Side-chain swaps in an antibody against a polysaccharide deacetylase family protein

The target was a polysaccharide deacetylase family protein from Myxococcota: MLQTLRQVASRVLPPSLVVRRGPVGAKRVALTFDDGPLPLTDAYLRCLDDLGVAATFFLMGDLVEVDPGIVREYVRRGHQVAPHGYHHTMFSSMSSRELAGELRRCGEIFGTQAQARPWVRPPHGALNTRSLAVALASGWSIAMWSFDSYDYKLNSADDLVERCSPTAITDGEIVLMHEGQQWTLDALPRIVEGLRGAGLECVTMADLLAR

The starting antibody Fv had a heavy chain (HC) and a light chain (LC), each numbered sequentially: VH: EVKLEESGGGLVQPGGSMKLSCAASGFTFSRHVMDWVRQSPEKGLEWVAEILPRSANYAIHYAESVKGRFTVSRDDSKSSVYLQMNSLRAEDTGIYYCSGYKYAYWGQGTLVTVSA VL: QVVLTQSPGIMSASPGEKVTITCSASSSVSYIYWFQQKPGTSPKLWIYSTSYLASGVPARFRGSGSGTSYSLTISRMEAEDAATYYCQQHSALPLTFGGGTKLEIK

All structures and effects on binding were predicted by computation, not determined by experiment.

1. The first trial put tyrosine in place of HC Val33, which rested against target Val75 and Arg76. Carrying this swap, the binder was predicted to be greatly impaired relative to the parent sequence, the best design so far. No reliable binding pose emerged, perhaps because the site was too confined for an aromatic ring.

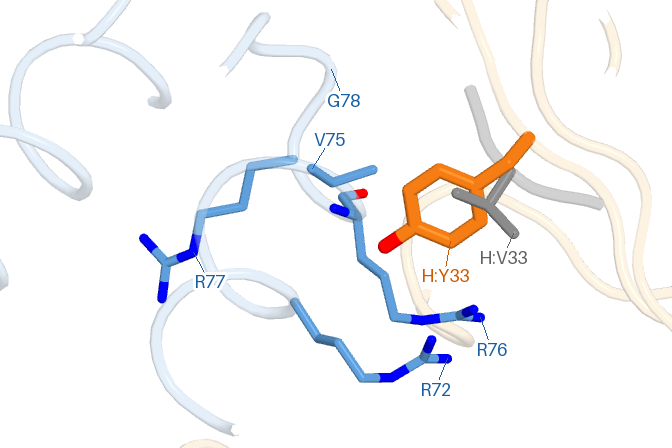
Tyrosine in place of HC Val33, overlaid on the parent pose near target Val75 and Arg76, with the old side chain gray, the new one orange and target residues blue. Here and below, any dashes link polar atoms that lie close in one sampled model; the description keeps to bonds found in a majority of the models.

2. Arginine went in place of HC Tyr101, asparagine in place of LC Ser30 and tryptophan in place of LC Tyr31. The old residues respectively grazed target Asp49, hydrogen-bonded to Asp67, and lay against Ile70 and Glu73. The variant was predicted to associate far less readily than the parent sequence. It could not be placed with confidence, so contacts did not reveal which swap mattered.

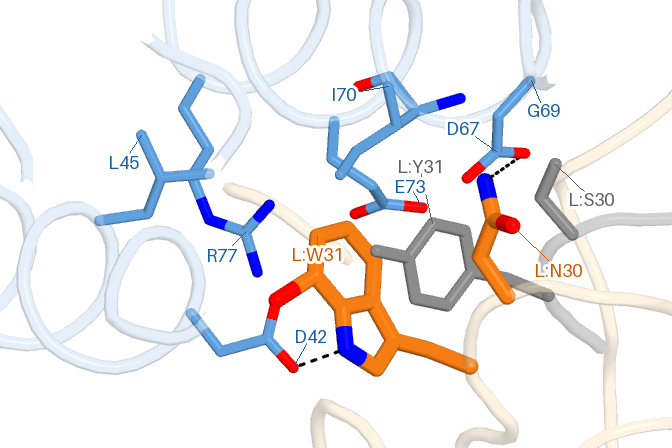
Tryptophan in place of LC Tyr31 and asparagine in place of LC Ser30, near target Asp67, Ile70 and Glu73.

3. This trial put tryptophan in place of HC Leu52, histidine in place of HC Ser55 and serine in place of LC Tyr33. The originals respectively touched target Val75, touched Gln80 and hydrogen-bonded to Glu73. With these swaps present, the binder's hold was expected to loosen sharply. The pose was uncertain; heavy-chain crowding or loss of the tyrosine's hydrogen bond could have contributed.

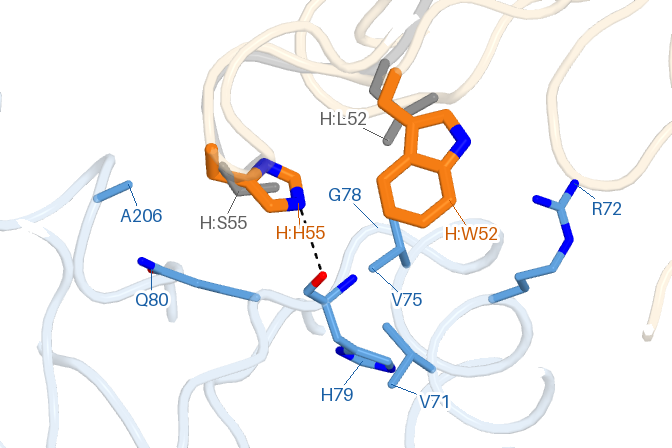
Histidine in place of HC Ser55 and tryptophan in place of HC Leu52, near target Val75 and Gln80.

4. Tyrosine alone went in place of HC Leu52, which leaned on target Val75. Carrying it, the binder fell far below the parent sequence in predicted binding. No dependable pose was found. Both variants with an aromatic ring here had fared badly, suggesting that a smaller aliphatic side chain suited this spot.

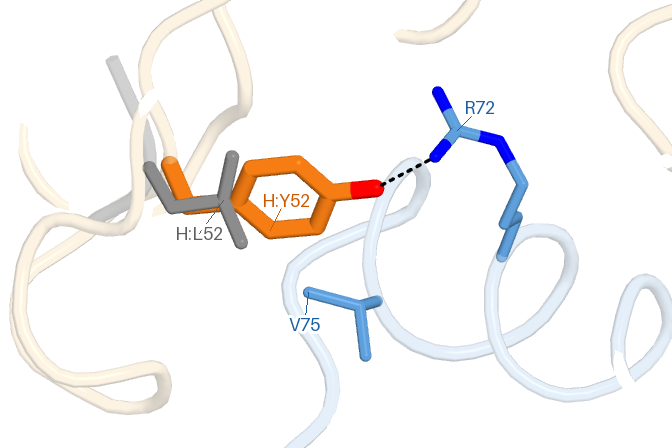
Tyrosine in place of HC Leu52, near target Arg72 and Val75.

5. Arginine went in place of LC Tyr52, whose ring lay against target Asp42 and Arg46. The variant was modelled as associating much less readily than the parent sequence. Its contacts could not be assigned. Although arginine might have paired with Asp42, it plausibly repelled Arg46 and sacrificed a flat packing surface.

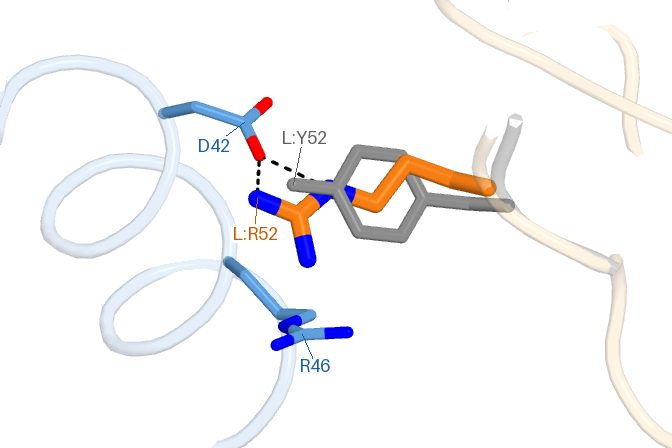
Arginine in place of LC Tyr52, near target Asp42 and Arg46.

6. The next swaps were aspartate in place of HC His32, glutamate in place of LC Leu93 and glutamine in place of LC Leu95. The histidine skimmed target Arg76, Arg77 and Gly78; both leucines brushed Arg72, and LC Leu95 also reached Arg76. With all three swaps, the predicted hold loosened greatly. No credible pose remained, suggesting that adding acids near the target's arginines was not sufficient for a good fit.

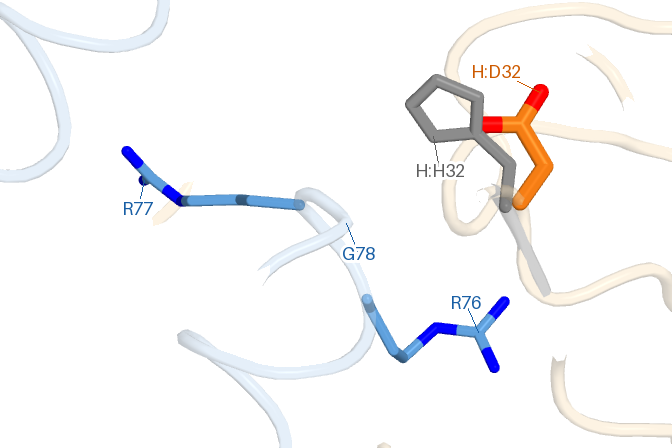
Aspartate in place of HC His32, overlaid on the parent pose near target Arg76, Arg77 and Gly78.

7. Histidine went in place of HC Arg54, glutamate in place of LC Ser30 and aspartate in place of LC His90. The arginine grazed target Asp207 and Ala210, the serine hydrogen-bonded to Asp67, and LC His90 hydrogen-bonded to Arg72, Glu73 and Arg76. Carrying these swaps, the binder was predicted to be severely impaired relative to the parent sequence. Its placement was unresolved, but the new acids may have repelled target Asp67 and Glu73.

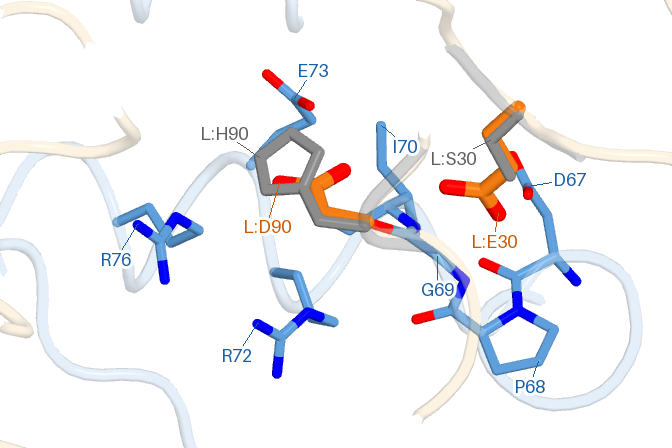
Aspartate in place of LC His90 and glutamate in place of LC Ser30, overlaid on the parent pose near target Asp67, Arg72 and Glu73.

8. This trial put arginine in place of LC Ser91, which lightly touched target Gly69 and Arg72. The variant was expected to associate less readily than the parent sequence. It had no trustworthy pose; a long, positive side chain was possibly unwelcome beside Arg72.

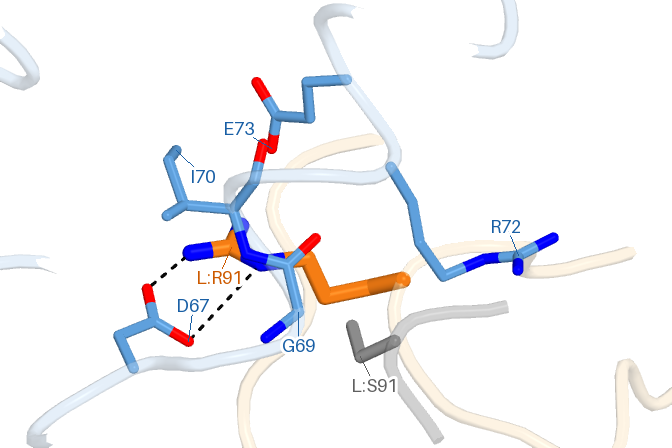
Arginine in place of LC Ser91, near target Gly69, Arg72 and Glu73.

9. Isoleucine went in place of HC Val33, serine in place of LC His90 and valine in place of LC Leu95. The old valine sat against target Val75 and Arg76, the histidine bonded to Arg72, Glu73 and Arg76, and the leucine brushed both arginines. With this combination present, the computed hold became far looser. Without a reliable pose, the loss could not be traced to any one swap.

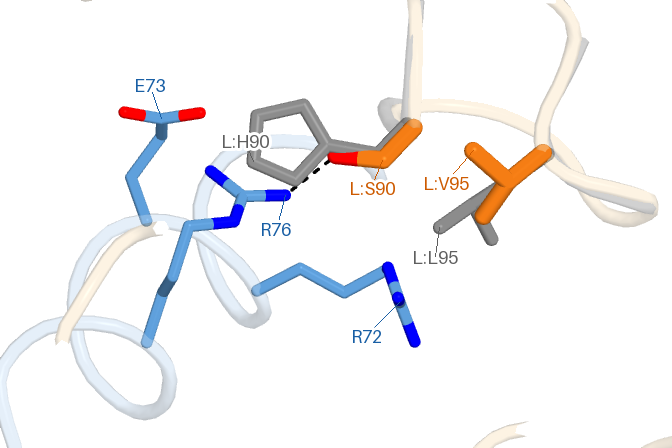
Serine in place of LC His90 and valine in place of LC Leu95, near target Arg72, Glu73 and Arg76.

10. The swaps were valine in place of HC Tyr101, phenylalanine in place of LC Tyr48 and glycine in place of LC Leu93. The originals respectively grazed target Asp49, hydrogen-bonded to Arg46 from the framework, and brushed Arg72. So altered, the binder was much poorer in predicted binding than the parent sequence, still the starting design. The pose was uncertain; the missing hydroxyl or altered loop shapes might have contributed.

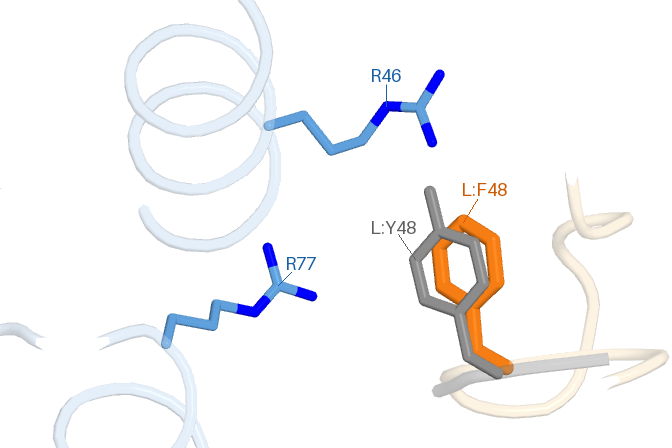
Phenylalanine in place of LC Tyr48, overlaid on the parent pose near target Arg46 and Arg77.

11. Tyrosine went in place of HC His32, which skimmed target Arg76, Arg77 and Gly78 from CDR-H1. The variant was predicted to associate far more readily and became the parent sequence. The tyrosine settled against Arg77 and Gly78, and HC Arg31 also met Gly78. The larger ring probably covered this helix end better, outweighing the loss of HC Arg31's salt bridges to target Glu201 and Asp207 and LC Tyr48's hydrogen bond to target Arg46.

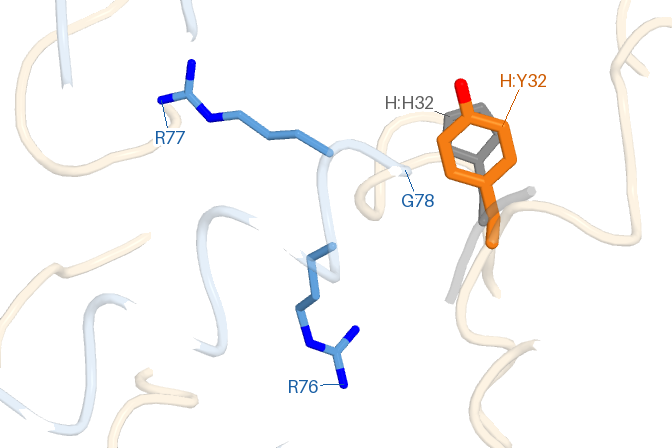
Tyrosine in place of HC His32, near target Arg76, Arg77 and Gly78.

12. Aspartate went in place of HC Ser30, threonine in place of LC Tyr31 and serine in place of LC Tyr48. The old serine had no steady contact, while the tyrosines lay against target Glu73 and Arg77, respectively. With these swaps, the hold was expected to loosen greatly. The threonine only grazed Glu73, and the other new residues made no lasting contact. LC Tyr33 gained a hydrogen bond to target Arg77, but target Glu73 lost its packing with LC Tyr33 and its bond to LC Ser49. Removing two rings likely left the helix poorly covered.

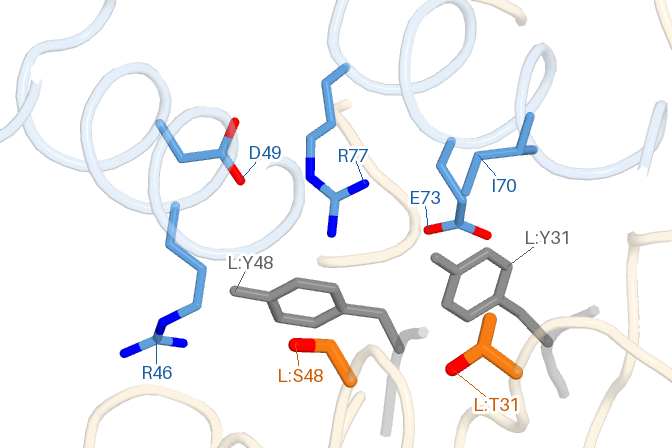
Threonine in place of LC Tyr31 and serine in place of LC Tyr48, near target Glu73 and Arg77.

13. This trial put isoleucine in place of HC Val33, serine in place of LC His90 and valine in place of LC Leu93. The originals respectively touched target Val75 and Arg76, hydrogen-bonded to Arg72 and Glu73, and rested on Arg72. Carrying these swaps, the binder improved in predicted binding and became the parent sequence. Isoleucine kept both contacts, while the new LC residues touched only lightly. HC Pro53 met target Val75, and HC Arg31 regained both salt bridges as HC Arg54 lost one to target Asp207. No single swap could be credited. Trial 9 shared the first two, so its loss may have reflected changing LC Leu95 or lacking HC Tyr32 or LC Val93.

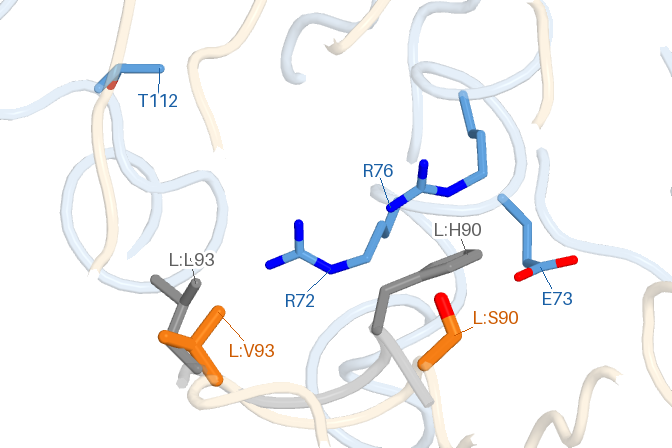
Serine in place of LC His90 and valine in place of LC Leu93, near target Arg72, Glu73 and Arg76.

14. Tyrosine went in place of HC Arg31, valine in place of HC Tyr32 and aspartate in place of LC Ser91. The originals respectively formed salt bridges with target Glu201 and Asp207, covered Arg77 and Gly78, and brushed Pro68 and Gly69. The variant was predicted to associate far less readily than the parent sequence. No convincing pose emerged, possibly because both charge pairing and ring packing had been removed.

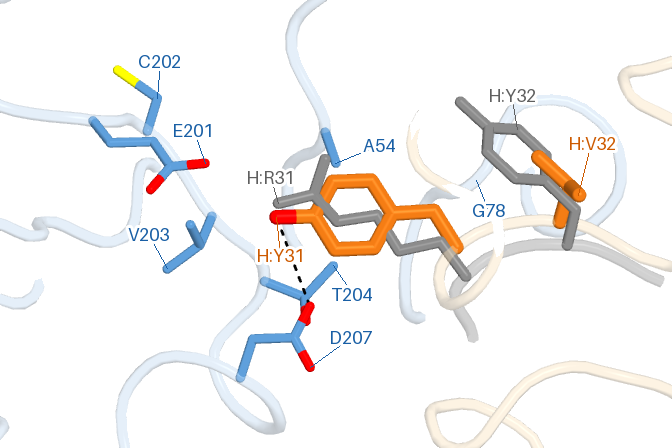
Tyrosine in place of HC Arg31 and valine in place of HC Tyr32, near target Gly78, Glu201 and Asp207.

15. Arginine went in place of HC Ser30, phenylalanine in place of HC Lys102 and lysine in place of LC Ser51. Neither serine had a steady contact, whereas HC Lys102 paired with target Asp49 and lay against Arg77. With these swaps present, the modelled hold loosened. The phenylalanine met target Arg76 and Arg77, and the new lysine found no partner. HC Arg30 took over HC Arg31's salt bridge to target Asp207 but approached target Arg28. That repulsion and the lost Asp49 pairing probably outweighed the gains.

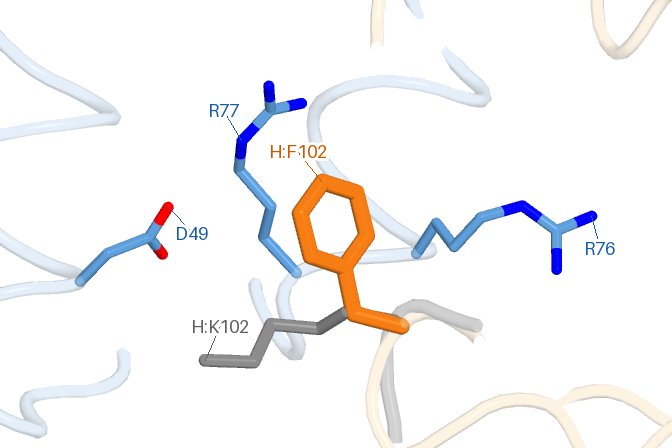
Phenylalanine in place of HC Lys102, near target Asp49, Arg76 and Arg77.

The best design came from trial 13, carried HC Tyr32, HC Ile33, LC Ser90 and LC Val93, and was predicted to bind far better than the start: VH: EVKLEESGGGLVQPGGSMKLSCAASGFTFSRYIMDWVRQSPEKGLEWVAEILPRSANYAIHYAESVKGRFTVSRDDSKSSVYLQMNSLRAEDTGIYYCSGYKYAYWGQGTLVTVSA VL: QVVLTQSPGIMSASPGEKVTITCSASSSVSYIYWFQQKPGTSPKLWIYSTSYLASGVPARFRGSGSGTSYSLTISRMEAEDAATYYCQQSSAVPLTFGGGTKLEIK

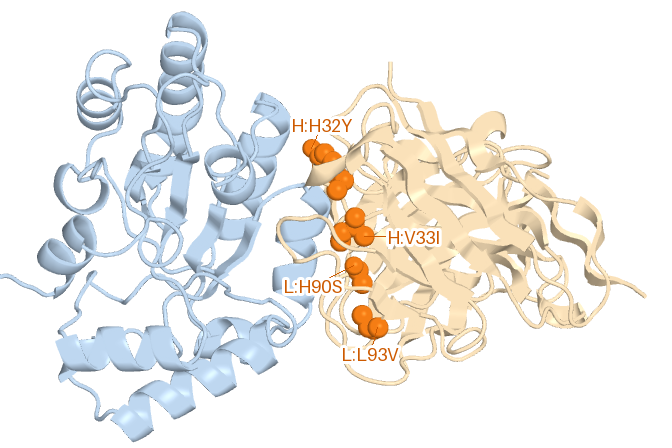
The final complex, with the target pale blue, the binder pale orange and side chains differing from the start as orange spheres.

The predictions favored a binder that enclosed the target helix from Gly69 to Arg77. In the confidently modelled final interface, acidic HC Asp35 and HC Glu50 paired with target Arg76, which HC Tyr103 also hydrogen-bonded. LC Tyr31, LC Tyr33 and LC Ser49 offered rings and hydroxyls around target Glu73. At the edges, basic HC Arg31 met target Glu201 and Asp207, and HC Lys102 met target Asp49.

The clearest preference was for tyrosine at HC position 32, against target Arg77 and Gly78. The predictions also favored aliphatic side chains over rings at HC positions 33 and 52, and tyrosine and serine over arginine at LC positions 52 and 91, respectively. Less certainly, because those swaps came in groups, they argued against shrinking the LC tyrosines, replacing LC Leu95, or adding acids beside target Asp67 and Glu73.